# Learning what a ribosomal protein wants from a small helical binder

The starting design is an 88-residue minibinder built mainly from helices. It is aimed at 50S ribosomal protein L30 from an unclassified member of Candidatus Riflebacteria, a protein of the large ribosomal subunit.

Target sequence: MHCAKCAASKSWRDIVALLQARSSTAKEKTMTEKKVTIKLIKSMIGATQRQIKTLRALGLRRMQQEVEQVATPQILGMLDKVQRWVEIK

Starting design: SDEDALKVLRDALLDLMIEIYGDDPPTEEKLRADVQNIVNKYNAVSDDNKEKARDPFFKLVDAAKAGDKEKAVDAADAAIDAIDAILN

Modelled complex:
């Protein structure tokens, strides 16, 4: 599977996906009972529909709302995509 | 209590949205299984509260049958809003 001629098109995307998972990883947040508090600090006006739905999926539906989320890799990845709207405590 | 059942249902809907928005979206088969689990939780809710959230759940089931993740996310979002209206 380590084809050199495919490295840039296929295995590179695999590497990028792993780096995305690492930056939002279970490693840093592998404790399934650990919760982080997330606060919506900016208006969603001007955000794309994808960003708005990402915030709503995180449970942030009103300005200044605080929610507790389990710091799973999926949650951390979503937070990375909408970091300018949220404060993580 | 019915409040606890609604909270479990709400969390399952949020998990579905999170799954779809993640970098590894579910297969059509996984989507249908996840929605089936959500429908099971919905059926545990009282008939009165089921009626309040019925429309978004029908749309969710339709989306899962079609394998349409975009419609499934939209339906799940509406269902969560309906549940929040019941709980608040």
């Amino acid at each position: 599977m380590h084809c050199a001629k495919c490295a840039a098109s296929k295995s590179w995307r695999d590497i990028v996906a792993l780096l995305q998972a690492r930056s939002s990883t279970a490693k840093e947040k592998t404790m399934t009972e650990k919760k982080v508090t997330i606060k919506l600090i900016k208006s969603m006006i001007g955000a794309t529909q994808r960003q708005i739905k990402t915030l709503r999926a995180l449970g942030l539906r009103r300005m200044q709302q605080e929610v507790e989320q389990v710091a799973t890799p999926q949650i951390l990845g979503m937070l990375d995509k909408v970091q300018r709207w949220v404060e993580i405590k | 209590s019915d409040e606890d059942a609604l909270k479990v249902l709400r969390d399952a809907l949020l998990d579905l949205m999170i799954e779809i928005y993640g970098d590894d979206p579910p297969t059509e088969e996984k989507l249908r299984a996840d929605v089936q689990n959500i429908v099971n939780k919905y059926n545990a809710v009282s008939d009165d509260n089921k009626e309040k959230a019925r429309d978004p759940f029908f749309k969710l089931v339709d989306a899962a049958k079609a394998g349409d993740k975009e419609k499934a996310v939209d339906a799940a979002d509406a269902a969560i809003d309906a549940i929040d209206a019941i709980l608040n």

The binder lays its first and fourth helices against the target. From helix 1, L14 and M17 rest on target A57, I18 fills a patch made by target Q74, I75 and M78, and Y21 lies over target R50 and K53. Just past that helix, D23 pairs with target K81. From helix 4, D74 pairs with target K53, D77 and D81 pair with target R56 and R61, and I80 covers R61. One awkward spot is binder R10, which sits near target R61 with the same charge.

All structures and outcomes here are computed, not measured: likely, but unverified, predictions from a structural model.

## Trial 1: L13S, D15Q, A66E, V73G

Q: What happens when helix 1 takes L13S and D15Q, helix 3 takes A66E, and helix 4 takes V73G?

A: The calculation strongly favors this set, and all four swaps are carried forward into the parent sequence. The contacts don't say why. Only V73 is near the target, lightly touching K53, and G73 gives that up. The binder shifts in its predicted pose, and M17 now also rests on target R56. Which swap matters most is unknown.

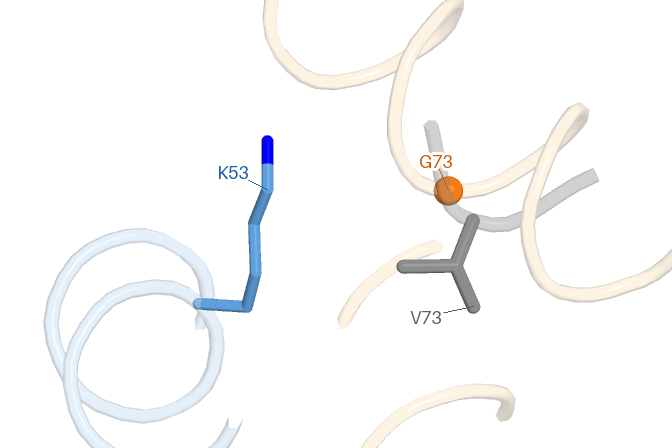
Binder V73G near target K53, with the old side chain in gray, the new one in orange and the target in blue. Here and below, any dashes link polar atoms that lie close in one sampled model; the text counts only contacts that most of the models share.

## Trial 2: M17Q, I18F, G22R, D23F

Q: Can helix 1 and the loop after it accept M17Q, I18F, G22R and D23F?

A: Predicted binding is far weaker, and the parent sequence stays. In the parent, M17 covers target R56 and A57, I18 sits among A57, Q74, I75 and M78, G22 passes close to R50, Q74 and M78, and D23 pairs with K81. With the swaps, the model finds no placement it trusts. One likely contributor is charge: R22 would bring a positive side chain near target R50, while F23 gives up the negative partner of K81.

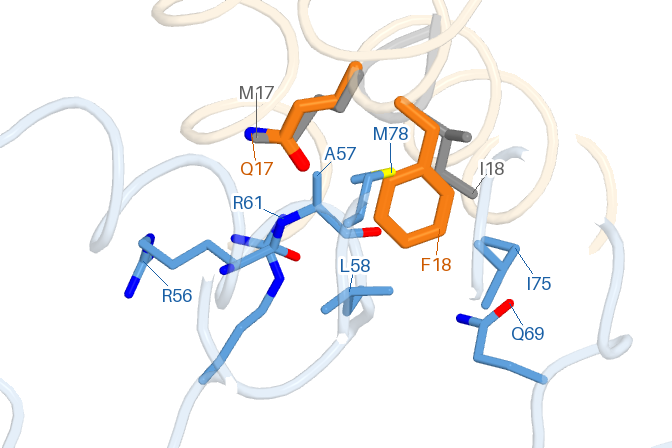
Binder M17Q and I18F, laid onto the earlier pose, near target R56, A57, I75 and M78.

## Trial 3: E19A, D77E

Q: How does the interface respond to E19A on helix 1 and D77E on helix 4?

A: This pair scores far below the parent sequence, which is kept. E19 only grazes target Q74, whereas D77 pairs with target K53, R56 and R61 at once. The variant has no reliable predicted pose. E77 keeps the negative charge, so if this swap is to blame, its longer side chain may fit poorly among those three residues.

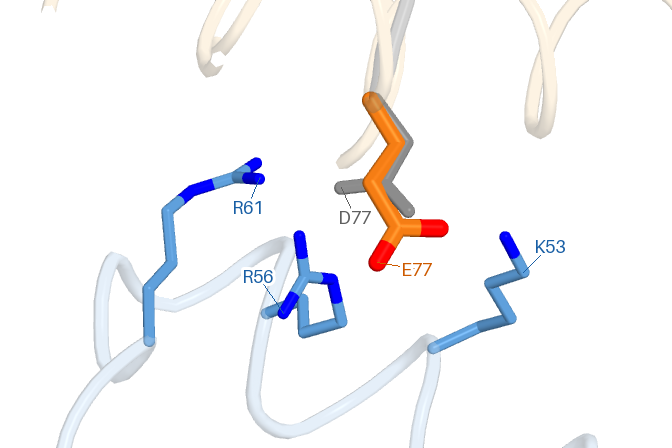
Binder D77E, laid onto the earlier pose, near target K53, R56 and R61.

## Trial 4: I20K, Y21K, I80M, D81W

Q: What do I20K and Y21K on helix 1 do together with I80M and D81W on helix 4?

A: They are expected to reduce affinity greatly, so none is kept. Y21 lies over target R50 and K53, with I20 just reaching R50. On the other helix, I80 covers R61 and D81 pairs with R56 and R61. No dependable pose emerges for the variant. Charge offers a plausible reason: two lysines arrive beside basic target residues, and an acid that pairs with two arginines disappears.

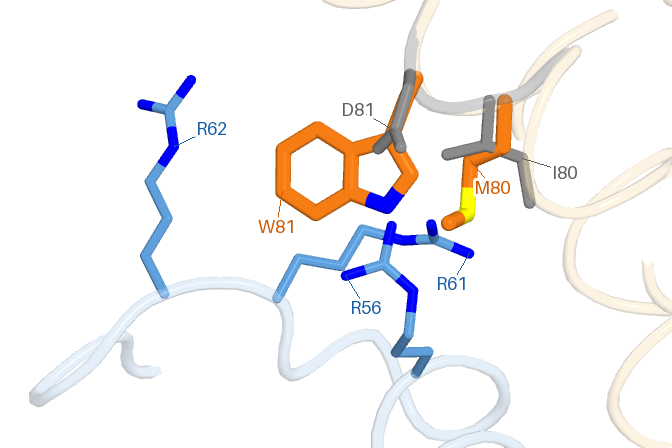
Binder I80M and D81W, laid onto the earlier pose, near target R56, R61 and R62.

## Trial 5: Y21T, D23Q

Q: Can smaller Y21T and uncharged D23Q serve at the end of helix 1 and in the loop beyond?

A: The calculation disfavors them heavily, and the parent sequence stands. Here the model does show the new contacts. T21 leaves target R50 and K53 and rests on T54, A57 and M78 instead, while Q23 makes only slight contact with G77 and K81. D77 also loses its pairing with K53, though R10 moves out of its like-charge spot near R61. The loss of charge pairing probably costs more than the new contacts return.

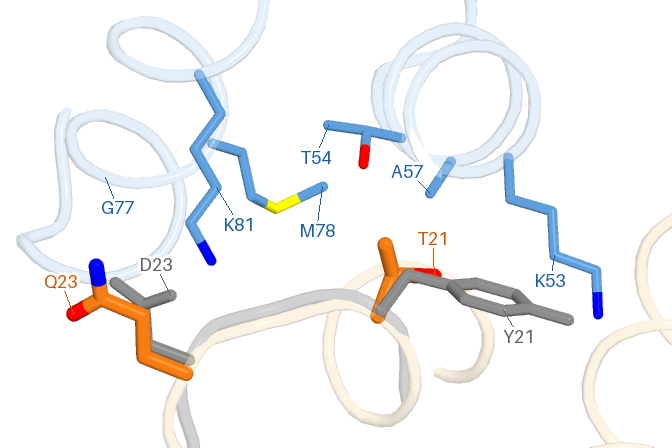
Binder Y21T and D23Q near target K53, T54, A57, M78 and K81.

## Trial 6: I20E, N88Y

Q: What follows from I20E on helix 1 and N88Y at the binder's last residue?

A: Predicted binding drops by a large margin, leaving the parent sequence unchanged. Both positions are peripheral: I20 brushes target R50 and N88 brushes R62. The variant gets no trustworthy pose. An acid near R50 might have been expected to help, so these contacts don't explain the size of the loss.

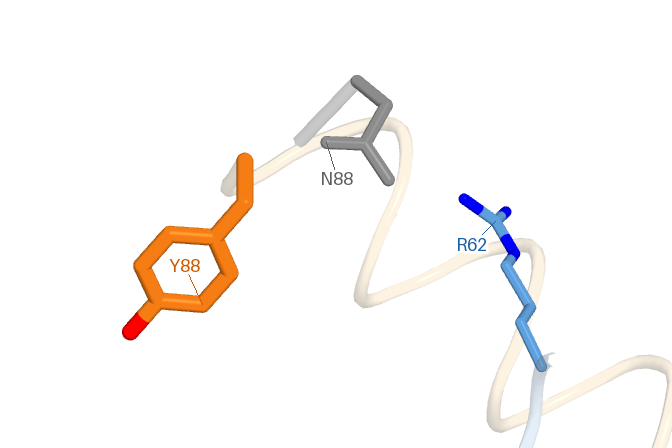
Binder N88Y, laid onto the earlier pose, near target R62.

## Trial 7: L14M, Q15I

Q: Does helix 1 gain anything from L14M and Q15I?

A: The pair scores level with the parent sequence, so it is not carried forward. L14 rests on target A57. M14 spreads lighter contact over R56, A57, L58, G59 and R61, and position 15 stays clear of the target either way. Trading one flexible greasy side chain for another plausibly changes little here.

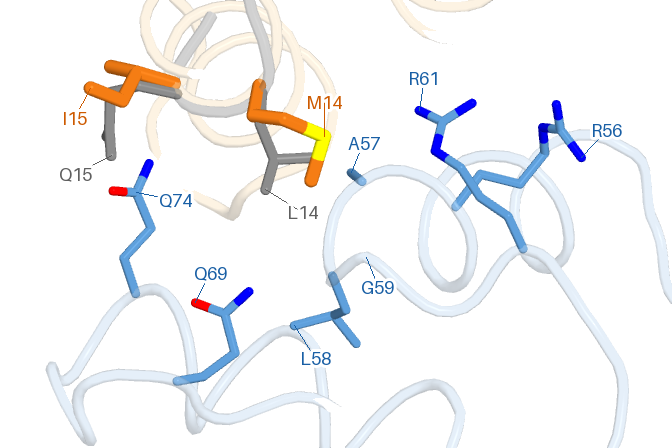
Binder L14M and Q15I near target R56, A57, L58, G59 and R61.

## Trial 8: I18L, I20L, D74T, I80L

Q: Are I18L, I20L and I80L gentle enough to accept, alongside D74T on helix 4?

A: Together they are strongly disfavored by the calculation, and the parent sequence remains. The leucines largely keep their neighbors: L18 still rests on target A57, I75 and M78, losing Q74, and its backbone hydrogen bond to Q74 survives. L20 and L80 keep their contacts with R50 and R61. T74, however, only lightly touches K53. That lost charge pair is the clearest change, though the trial cannot isolate it.

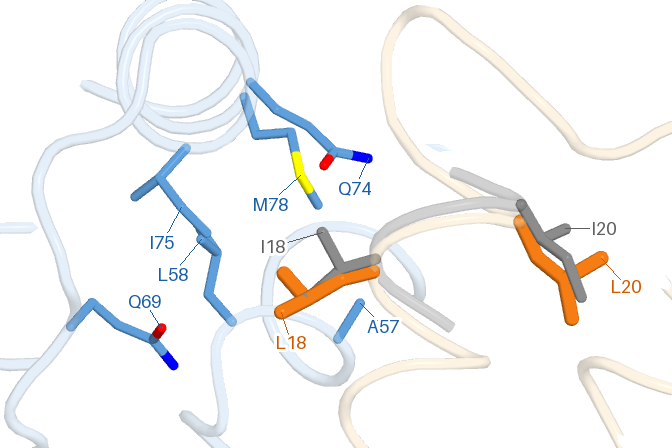
Binder I18L and I20L near target A57, Q74, I75 and M78.

## Trial 9: Q15H, Y21Q

Q: Could Q15H, away from the target, combine with Y21Q, right against it?

A: This combination is expected to reduce affinity sharply, and it is dropped. Q15 has no steady target contact to lose, but Y21 covers target R50 and K53. The model cannot place the variant with confidence. Glutamine lacks the broad aromatic ring of tyrosine, which may leave those two basic residues poorly covered.

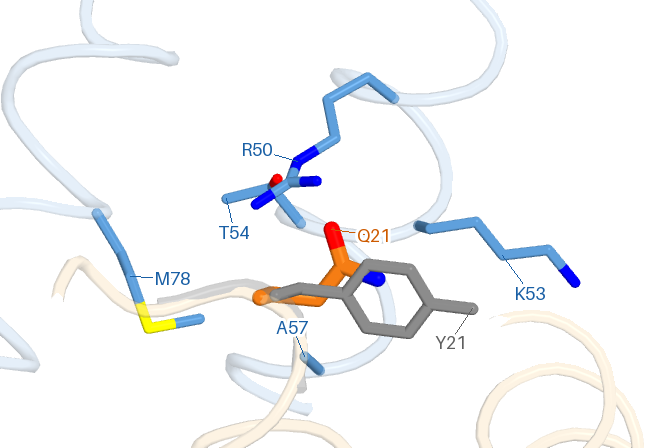
Binder Y21Q, laid onto the earlier pose, near target R50, K53, T54, A57 and M78.

## Trial 10: E19Y, D23A

Q: What if E19Y adds an aromatic ring to helix 1 while D23A trims the loop?

A: The variant scores below the parent sequence, by a clear but not extreme margin, and is set aside. Y19 touches target Q74 as lightly as E19 did. A23 also grazes Q74, but no longer pairs with K81. Losing that opposite charge is a reasonable explanation, though not a proven one.

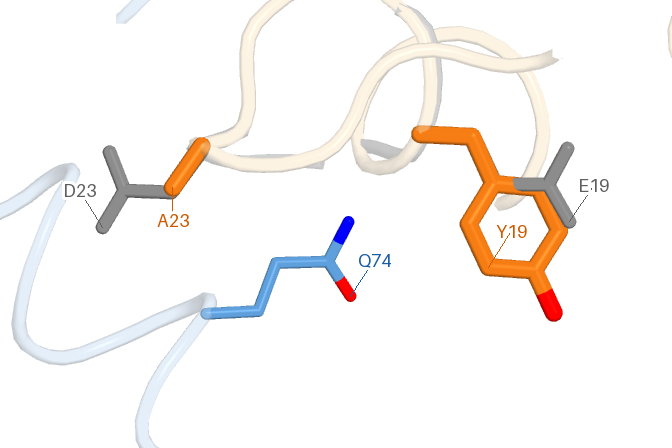
Binder E19Y and D23A near target Q74.

## Trial 11: Q15A, Y21I, D23I, I80L

Q: Do Q15A, Y21I, D23I and I80L make a workable, greasier binding face?

A: No improvement is predicted; binding comes out far weaker and the parent sequence is retained. Y21 covers target R50 and K53, D23 pairs with K81, and I80 covers R61, while Q15 stays clear. The variant has no convincing pose. Isoleucine at 21 and 23 supplies neither an aromatic ring nor a negative charge, which may suit these basic neighbors poorly.

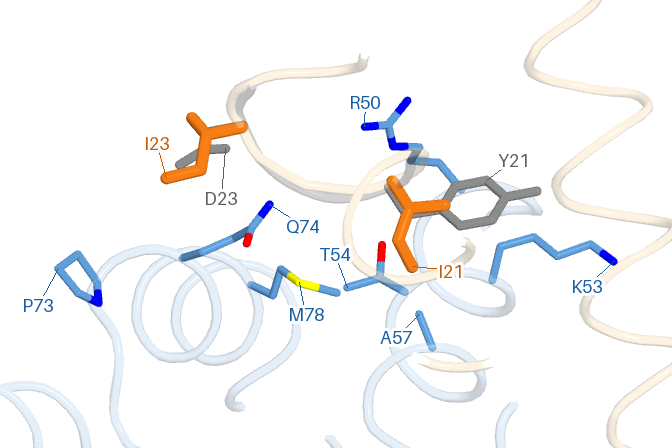
Binder Y21I and D23I, laid onto the earlier pose, near target R50, K53, Q74 and M78.

## Trial 12: V8A, R10Y, L14Q, V45L

Q: What changes with V8A, R10Y and L14Q on helix 1, plus V45L in a distant loop?

A: Overall, hardly anything: predicted affinity is about the same, and the parent sequence is kept. R10Y removes the like-charge meeting with target R61, but Y10 gains no steady contact. The side chain of Q14 replaces packing on A57 with a hydrogen bond to A57's backbone. Positions 8 and 45 don't touch the target. Any gains and losses within the set may cancel.

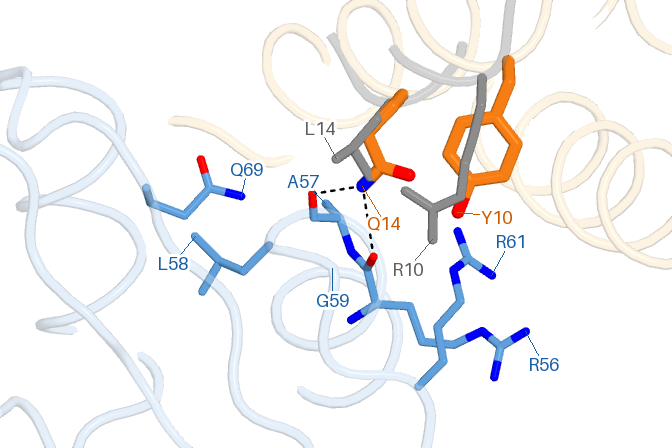
Binder R10Y and L14Q near target R56, A57, L58 and R61.

## Trial 13: Y21V, D77I

Q: How does the binder fare with Y21V on helix 1 and D77I on helix 4?

A: Far worse, according to the calculation, so the parent sequence holds. Y21 lies over target R50 and K53, and D77 pairs with K53, R56 and R61. The model offers no firm pose for the variant. Both swaps put small greasy side chains among basic residues, and I77 cannot replace the charge pairing.

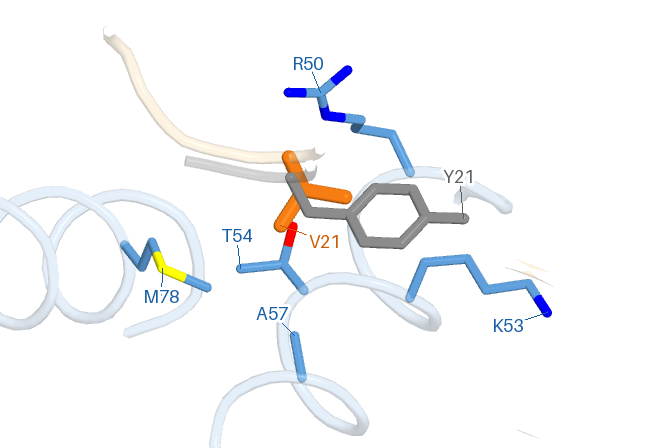
Binder Y21V, laid onto the earlier pose, near target R50, K53, T54, A57 and M78.

## Trial 14: L14Q, D24N

Q: What does L14Q do when its only companion is D24N, in the loop after helix 1?

A: This pair is expected to enhance affinity, and both swaps join the parent sequence. Q14 gives up packing on target A57, and its side chain hydrogen-bonds to A57's backbone. Position 24 has no steady target contact before or after. The new polar contact may help, but the same contact came with no overall gain in trial 12, so the credit stays shared.

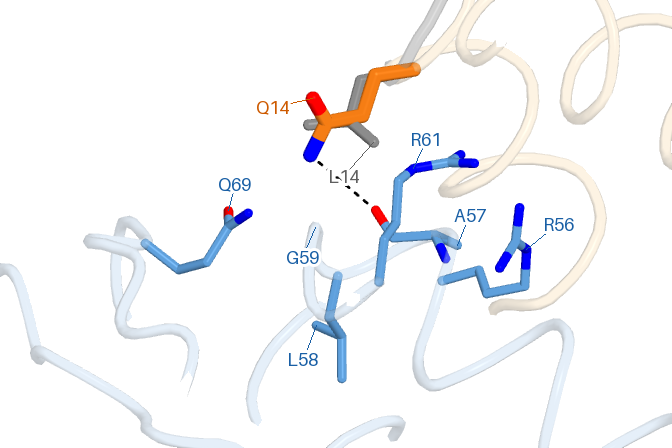
Binder L14Q near target R56, A57, L58, G59 and R61.

## Trial 15: D23P, E28P

Q: Can D23P in the loop and E28P on helix 2 be tolerated?

A: Predicted binding is essentially unchanged, and the parent sequence goes on as it was. P23 loses the charge pair with target K81 but rests on Q74, while position 28 is away from the target. The binder also shifts. Packing on Q74 may offset the lost charge pair, which suggests that D23 is useful rather than indispensable.

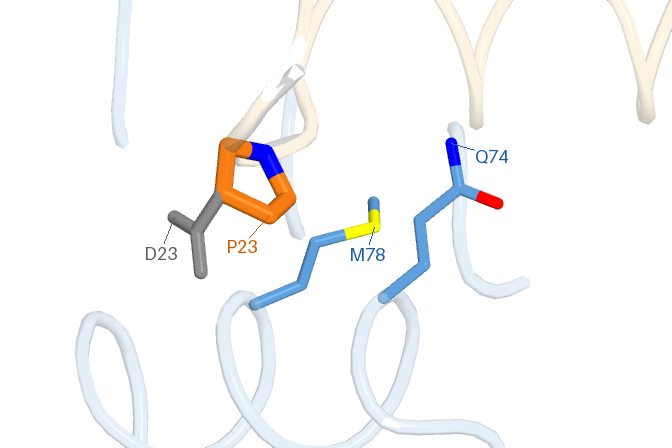
Binder D23P near target Q74 and M78.

## Trial 16: Q14D, E28Q, A44S, K69W

Q: What happens when Q14D alters the contact with A57, while E28Q, A44S and K69W change sites away from the target?

A: The set scores far below the parent sequence and is discarded. D14 only lightly touches target A57, without the hydrogen bond made by Q14, and I18 loses its packing on A57. Aspartate is shorter than glutamine and charged, which may explain the weaker contact. The other three swaps could still contribute.

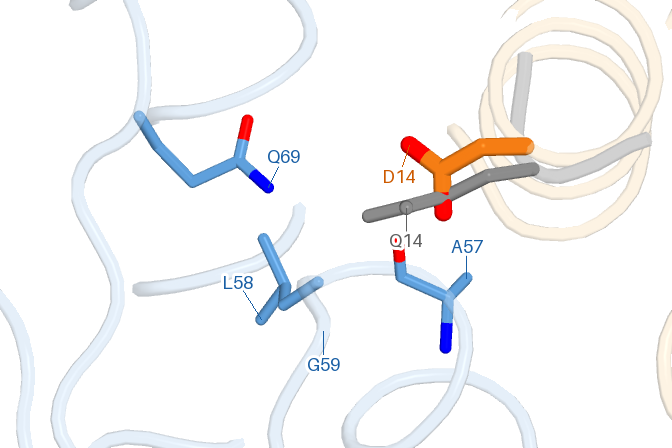
Binder Q14D near target A57, L58, G59 and Q69.

## Trial 17: Y21N, G22N, D74T, D81A

Q: Does the interface withstand Y21N and G22N beside D74T and D81A on helix 4?

A: Predicted binding is much weaker, and the parent sequence is not replaced. Y21 covers target R50 and K53 and makes a backbone hydrogen bond to R50, while G22 lies close to R50, Q74 and M78. D74 pairs with K53, and D81 with R56 and R61. The variant lacks a credible pose. Removing two acids from a basic surface is a likely part of the problem.

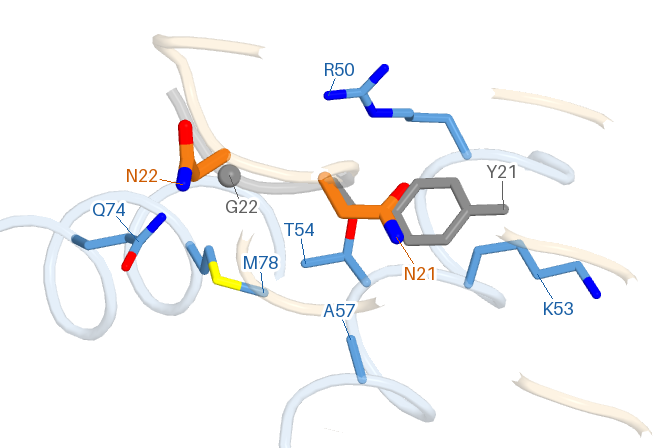
Binder Y21N and G22N, laid onto the earlier pose, near target R50, K53, Q74 and M78.

## The best design, and what this target wants

The overall best is the parent sequence set in trial 14. It differs from the start by L13S, L14Q, D15Q, D24N, A66E and V73G, and scores far above it in the calculation.

Final design: SDEDALKVLRDASQQLMIEIYGDNPPTEEKLRADVQNIVNKYNAVSDDNKEKARDPFFKLVDAAKEGDKEKAGDAADAAIDAIDAILN

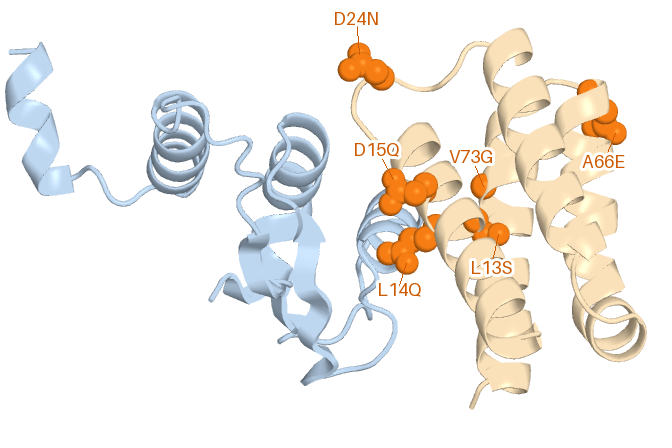
The whole final complex, with the target in pale blue, the binder in pale orange and the side chains that differ from the start as orange spheres.

This target presents a basic surface beside a small greasy patch, and the predictions favor a binder that answers both. On helix 4, they favor aspartate at 74, 77 and 81, facing target K53, R56 and R61. Every variant that changes one of these falls far behind, including D77E, which keeps the charge. Each had other swaps alongside, so the evidence is consistent rather than conclusive.

On helix 1, the predictions favor tyrosine at 21, over target R50 and K53. Threonine, lysine, glutamine, isoleucine, valine and asparagine all appear in strongly disfavored sets. Isoleucine at 18 suits the patch around A57, I75 and M78, and M17 and I80 add greasy cover, but their replacements were never tested alone.

Other positions have more room. At 14, leucine and methionine score alike, and glutamine appears in both a neutral and a favored set; aspartate looks risky. At 23, an acid facing K81 is a sensible choice, yet proline holds level in its one trial. The things to avoid are added positive charge near R50 and K53, and the loss of several acids at once.